Scientist: The target is a DUF6879 domain-containing protein: MAVSNETAAALFSDFERSAFRLETLQTYTIPRDQPSYERFLAGEPKPAEYNASWETTVRQHVAAGKTMQRVKVVRRPFTDYTRYMFAWALPGNVAAGEDYLILDLTDRRVDLPDQDFWLFDDTTVLLLHYNADGTLRDRDLADQADVDQYRRWRDLALAEAVPFGEYRDRA

The starting minibinder is: MPEKFTIKEALEILEEMGFDDDDKFYFAAAAYKYFKKKGKKPDPKTSIISKKEFLELLYLAMQNGSQYQ

The two are predicted to dock like this:
């Protein structure tokens, strides 16, 4: 059952301790981000204010003692979208204090779901459902009975992933 | 357009104007950040915004927001 927009947005504002994201797709199609992606593909330099609002939000949460973490599943050869994110987005996320990790599954298998989600405060799971073309279909809250499994998937993802800076240095 | 309305009423106005669910999500996020920056706990049913604030928050919501996805 899809969650209301205001309820979903409140989760990002109201969490008290932690937010974790699993990213499973190799390409996301985000209409409002498309102009930036197209500029990257054209070889243009990154705009100075790229993602500034999110970076400020991360710095504020981290300064308040909260943790923000992401595990991004990648497979080689990288899509143009993964290259875009590595070049334009992730460096700023990490510099702002977001704990952004890479799980490279090109040649290995880890028992993680094909389900993007945010886990807030170990208690609340926001599911993100995508269409085949990478556009977001809807957001939904997972049943409380399932939250334990999402915590286990978060722990597994974090245990197997490598910090972005370390991953990039190896590549 | 009313002179003042709740955040929830603002989202209803956006829906009537043809904005999609993603636009409404980002508007709500911008509104919550705005109220918290002012030291207030936002509530979509009771938090009041002016017409000027509505337009400013809509502008902010239309910025890049890929990171929430």
């Amino acid at each position: 059952m899809a969650v209301s927009n205001e309820t979903a947005a409140a989760l990002f504002s109201d969490f008290e301790r932690s937010a974790f994201r699993l990213e499973t797709l190799q390409t996301y199609t985000i209409p409002r981000d498309q102009p930036s992606y197209e500029r990257f593909l054209a070889g243009e330099p990154k705009p100075a204010e790229y993602n500034a609002s999110w970076e400020t939000t991360v710095r504020q949460h981290v300064a308040a003692g909260k943790t923000m973490q992401r595990v991004k599943v990648v497979r080689r050869p990288f899509t143009d979208y993964t290259r875009y994110m590595f070049a334009w987005a992730l460096p700023g996320n990490v510099a702002a204090g977001e704990d952004y990790l890479i799980l490279d599954l090109t040649d290995r298998r880890v028992d993680l779901p094909d389900q993007d989600f945010w886990l807030f405060d170990d208690t609340t799971v926001l599911l993100l459902h995508y269409n085949a073309d990478g556009t977001l279909r809807d957001r939904d809250l997972a049943d409380q009975a399932d939250v334990d499994q999402y915590r286990r998937w978060r722990d597994l993802a974090l245990a197997e992933a490598v910090p972005f800076g370390e991953y990039r240095d190896r590549a | 357009m009313p002179e003042k309305f709740t955040i929830k009423e603002a989202l209803e106005i956006l829906e009537e104007m043809g904005f999609d669910d993603d636009d409404k999500f980002y508007f709500a996020a911008a509104a919550y950040k705005y109220f918290k920056k002012k030291g207030k706990k936002p509530d979509p049913k009771t938090s009041i915004i002016s017409k000027k604030e509505f337009l400013e928050l809509l502008y902010l919501a239309m910025q890049n927001g890929s990171q929430y996805q």

Colleague: Every structure and binding outcome here comes from prediction, not measurement.

Scientist: Binder K8 and A28 contact target E6, F25 nestles among target N5, A8, A9, F12 and R139, and Q67 hydrogen-bonds to target W54, R70 and N93. Do K8F, F25G, A28F and Q67R strengthen the binder's hold?

Colleague: No, predicted binding gets far weaker. No reliable pose emerges, so the cause is uncertain, though glycine would leave the F25 site empty.

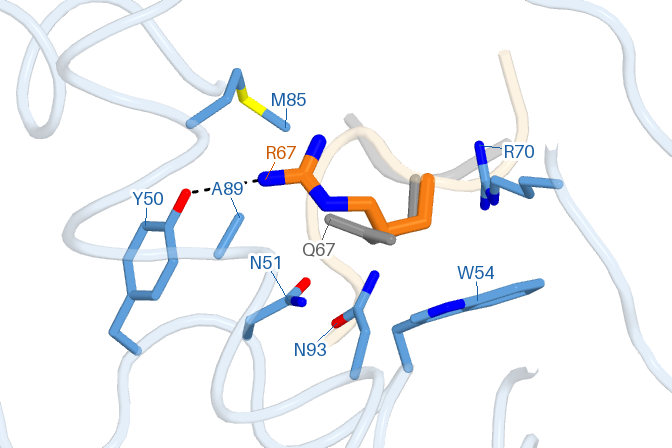
Q67R near target W54, R70 and N93, with the old side chain gray, the new orange and target residues blue. The close-ups each come from a single predicted structure, whose polar contacts are dashed; the text counts only contacts that most of the models share.

Scientist: Back on the starting design, A24 replaces a lysine touching target N5, while A29 and G65 only graze target A9 and R32. How does the K24A, A29I, G65K, Q67N variant bind?

Colleague: Far more tightly, by prediction, and it becomes the working design. I29 reaches target A9 and F12, K65 lies against Y50, and the shorter N67 hydrogen-bonds to N51 and N93. Added nonpolar contact plausibly helps, but no mutation is isolated.

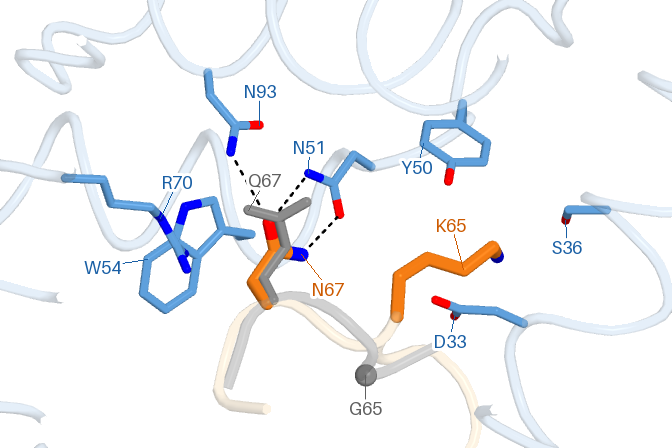
Q67N and G65K near target Y50, N51 and N93.

Scientist: Binder P44 touches target E6, and S66 hydrogen-bonds to target D33. Are F25W, P44K, K65Q and S66R harmful or helpful to the complex?

Colleague: Very harmful, in the model. R66 gains a salt bridge with target D33, but Q65 leaves Y50, K44 hardly reaches E6, and binder D22 loses its bridge to target R32. These losses may outweigh the gain.

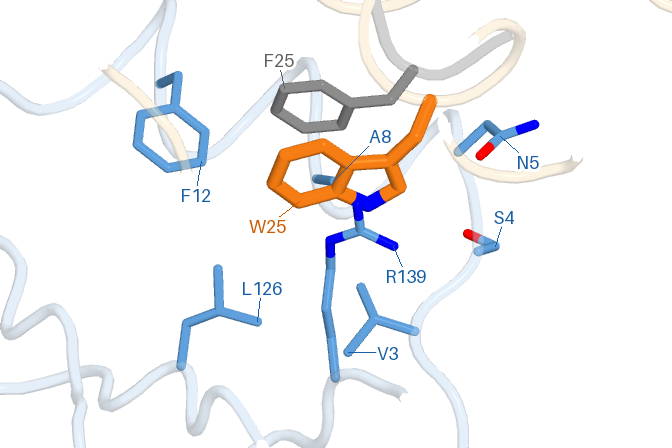
F25W among target N5, F12, L126 and R139.

Scientist: Binder A24 touches target N5. Is A24E, with the reversions I29A, K65G and N67Q, harmful or helpful?

Colleague: Very harmful, the prediction says. E24 hydrogen-bonds to target N5, but positions 29 and 65 lose their packing against target F12 and Y50, suggesting that the larger side chains contribute.

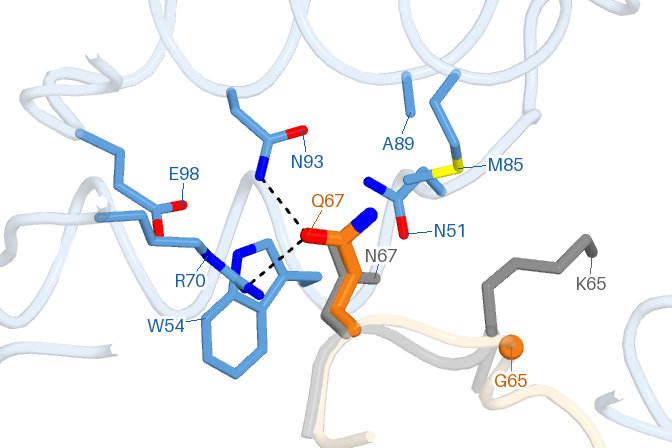
N67Q and K65G near target N51, W54 and R70.

Scientist: Binder F19 and K51 make no lasting target contact, D21 meets target N5, and Q69 touches target I30 and L136. Do F19Y, D21N, K51Q and Q69E sacrifice binding strength?

Colleague: No, predicted strength is preserved, though the variant isn't kept. E69 retains the backbone hydrogen bonds to target R21 and Y130, which may explain the tolerance.

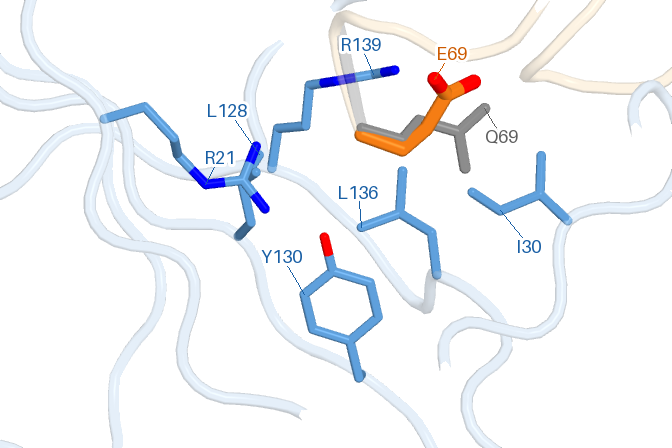
Q69E near target R21, I30, Y130 and L136.

Scientist: Binder K36 hydrogen-bonds to target S13's backbone, and N64 to target R32 and S53. Do I29V, K36A, N64S and N67G strengthen the hold?

Colleague: No, modelled binding weakens. V29 misses target F12, A36 loses S13, S64 keeps only S53, and G67 retains just a backbone bond to R70. Which loss matters is unclear from this variant.

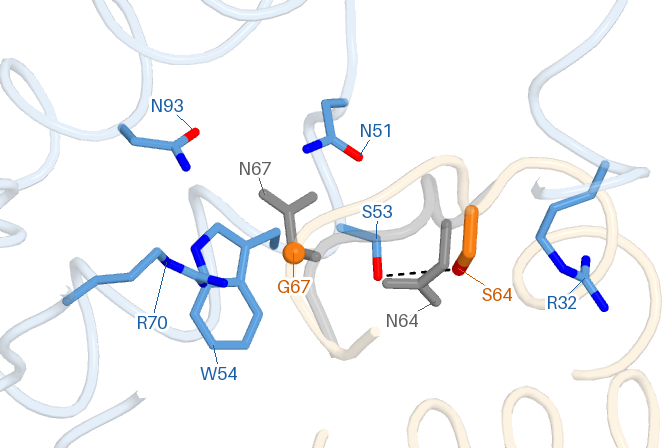
N67G and N64S near target N51, S53 and R70.

Scientist: Binder D22 pairs with target R32, and N67 with target N51 and N93. How does D22W, F25Y, S66R, N67M compare with the working design?

Colleague: It is predicted to bind far more weakly. W22 trades the salt bridge for packing along target L136 to R139, Y25 loses F12, and M67 cannot make the amide's hydrogen bonds. R66's bridge to target D33 apparently cannot compensate.

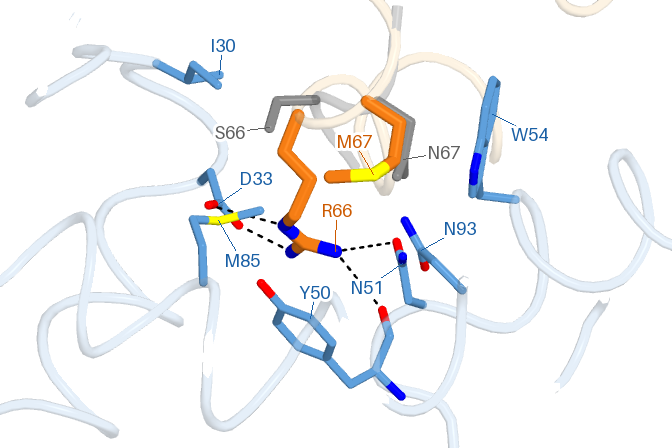
S66R and N67M near target D33, Y50 and W54.

Scientist: Binder A10 and D20 lack stable target contacts, D21's backbone bonds to target N5, and N64 bonds to target R32 and S53. Are A10G, D20S, D21N and N64S harmful or helpful to the complex?

Colleague: Helpful, by prediction, so this becomes the working design. N21 adds a side-chain hydrogen bond to target N5, while S64 keeps R32 but drops S53. Both mutations appeared earlier in variants that brought no gain, so the contacts don't fully explain it.

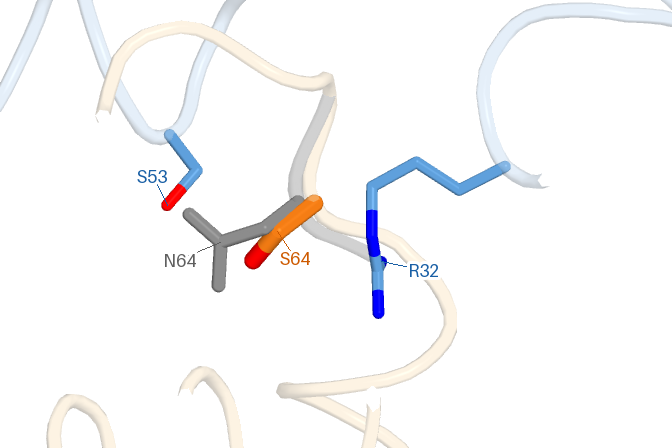
N64S beside target R32 and S53.

Scientist: Binder A24 now grazes target N5, K36 holds S13, K65 rests on Y50, and I49 has no steady partner. Are A24L, K36A, I49L and K65N harmful or helpful?

Colleague: Harmful, as computed. L24 touches target N5 and N65 switches to N51, but the bonds from binder 36 to S13 and binder S66 to D33 vanish. K36A now features in two weaker variants, which makes it a suspect.

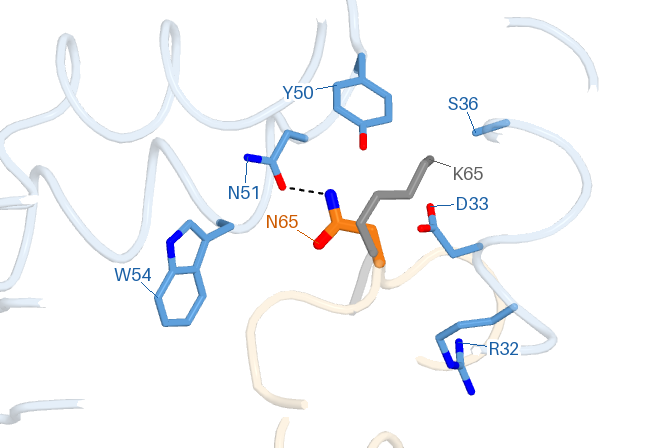
K65N near target D33, Y50 and N51.

Scientist: Binder Y26, A61 and, marginally, M62 meet target R32, while Y68 lies against target F12 and W54. Do Y26D, A61Y, M62Y and Y68L sacrifice strength?

Colleague: Yes, predicted strength falls. D26 bridges to target R32, but binder D22 and D23 stop doing so, perhaps through competition. L68 still packs, yet loses the backbone bond to target W118.

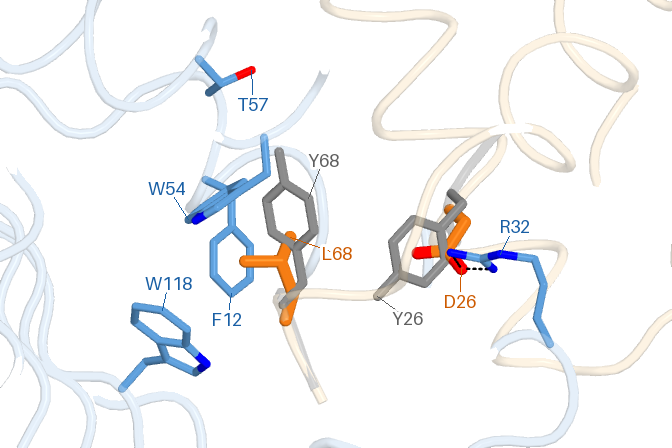
Y68L and Y26D near target F12, R32, W54 and W118.

Scientist: Binder D22 holds target R32, K65 touches Y50, N67 bonds to N51 and N93, and E56 has no regular contact. Do D22E, E56K, K65P and N67Q strengthen the hold?

Colleague: No, predicted binding stays roughly level, and the working design stands. E22 pairs with target R139 instead, P65 rests against S53 and W54, and Q67 bonds to R70 and N93. These look like even trades.

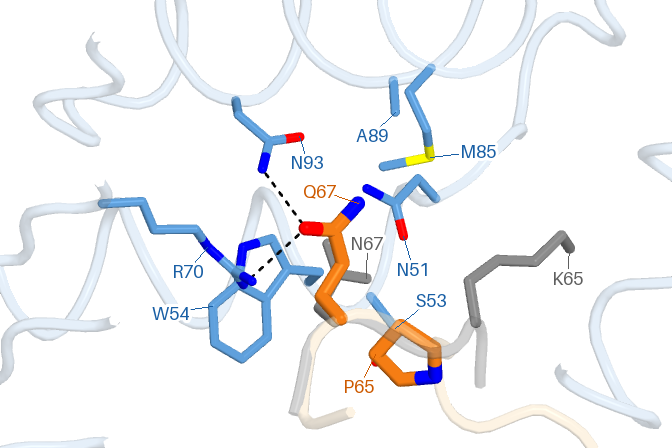
N67Q and K65P near target S53, W54, R70 and N93.

Scientist: Binder K8, Y32 and P44 all contact target E6, and K36 bonds to target S13. How does the K8R, Y32F, K36E, P44D variant compare?

Colleague: It binds more weakly in the model. R8 keeps the salt bridge, and E36 trades target S13's backbone for its side chain. F32 lacks the hydroxyl that bonded to target E6's backbone, and D44 puts negative charge beside that glutamate. Either could be costly.

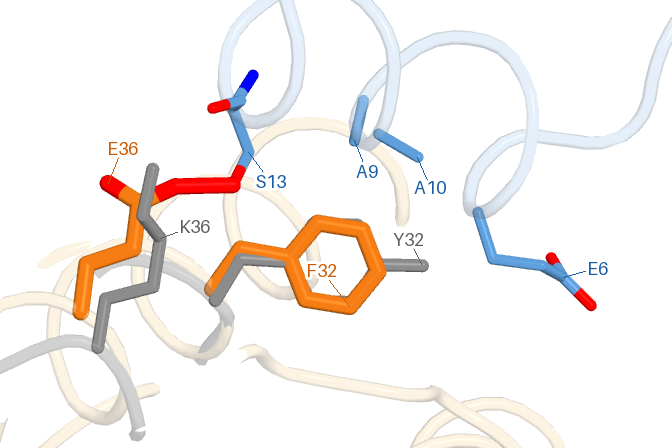
Y32F and K36E near target E6, A9, A10 and S13.

Scientist: Binder F25 and Y68 both touch target F12, S64 bonds to R32, and N67 to N51 and N93. Are F25Q, S64N, N67K and Y68L harmful or helpful to the complex?

Colleague: Severely harmful, by prediction, with no trustworthy pose to inspect. Removing two aromatic rings and placing lysine near target R70 are plausible causes.

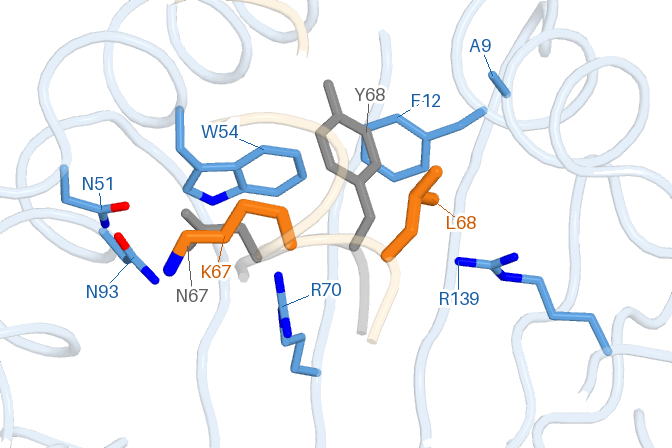
N67K and Y68L near target F12, W54 and R70.

Scientist: Binder D23 pairs with target R32, which M62 skims, while Y32 and K33 bond to target E6 and T57. Are D23Y, Y32F, K33A and M62Y harmful or helpful?

Colleague: Harmful, the model suggests. The salt bridge and both hydrogen bonds disappear, and the new tyrosines only brush target R32, probably too little to compensate.

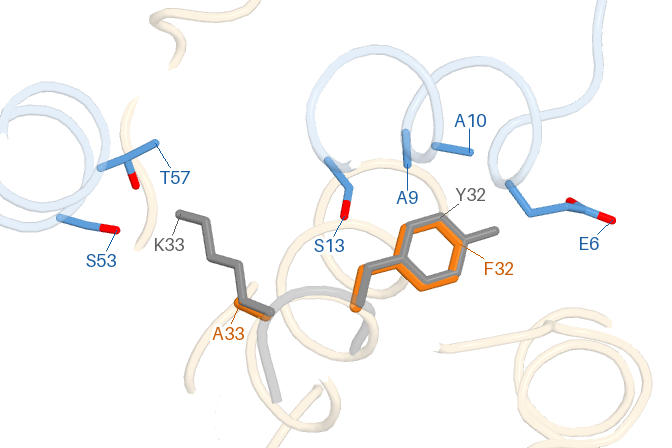
Y32F and K33A near target E6, S13 and T57.

Scientist: Binder L11 touches target E6, D22 holds R32, F25 sits by F12 and R139, and Q69 bonds to R21 and Y130. Do L11M, D22N, F25R and Q69F sacrifice strength?

Colleague: Yes, predicted strength drops sharply, and the binder's placement is uncertain. Arginine probably suits neither the nonpolar surface around position 25 nor the positive target R139.

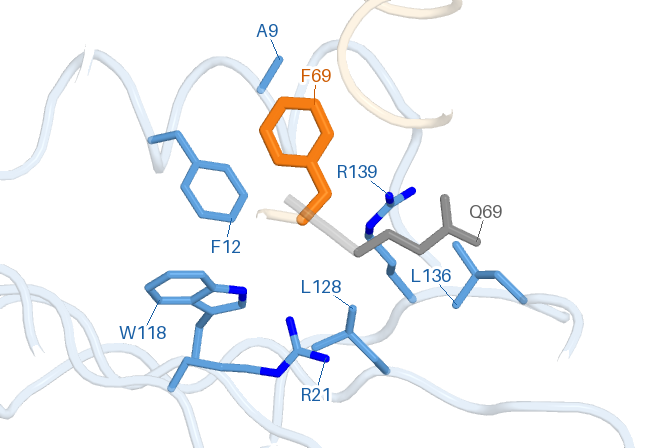
Q69F near target R21, W118 and L136.

Scientist: Binder A24 and M62 skim target N5 and R32, K45 has no lasting contact, and N67 bonds to target N51, R70 and N93. Do A24L, K45E, M62L and N67G strengthen the hold?

Colleague: No, computed binding is about unchanged, so they aren't kept. G67 retains the backbone bond to target R70, while binder K65 and S66 pick up target N51, possibly covering for the missing amide.

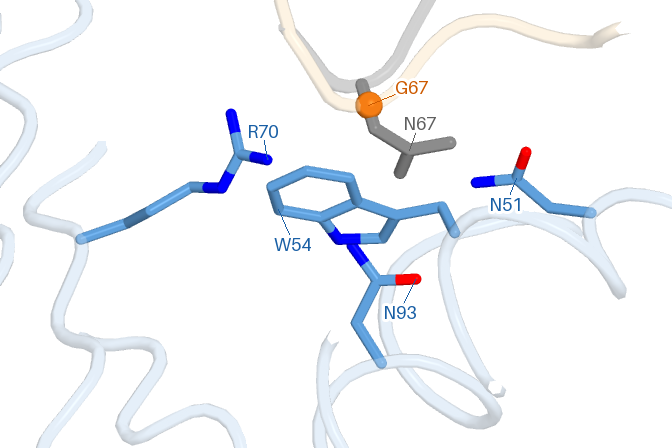
N67G near target N51, W54, R70 and N93.

Scientist: Which design is best overall?

Colleague: The one carrying A10G, D20S, D21N, K24A, A29I, N64S, G65K and Q67N, predicted to bind far more tightly than the start: MPEKFTIKEGLEILEEMGFSNDDAFYFAIAAYKYFKKKGKKPDPKTSIISKKEFLELLYLAMQSKSNYQ

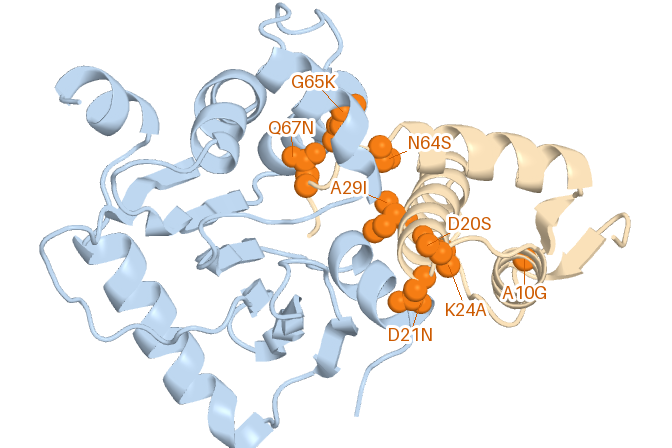
The final complex, with the target pale blue, the binder pale orange and side chains changed from the start as orange spheres.

Scientist: What does this target want from a binder?

Colleague: Mutations came in groups, so individual roles are inferred. Along the binder's second helix, the predictions favor nonpolar F25 and I29 against target A9 and F12, with Y32, K33 and K36 hydrogen-bonding to target E6, T57 and S13. They also favor acids at 22 and 23 facing the target's arginines.

In the binder's tail, they favor packing from lysine or proline at 65, a small polar S66 beside target D33, and aromatic Y68 against target F12 and W54. Positions 67 and 69 supply backbone hydrogen bonds and tolerate some change, including glutamine or glycine at 67.

The changes to avoid are replacing F25, arginine at 66, positive charge at 67 and an acid beside target E6. Every variant carrying one of these is predicted to bind more weakly.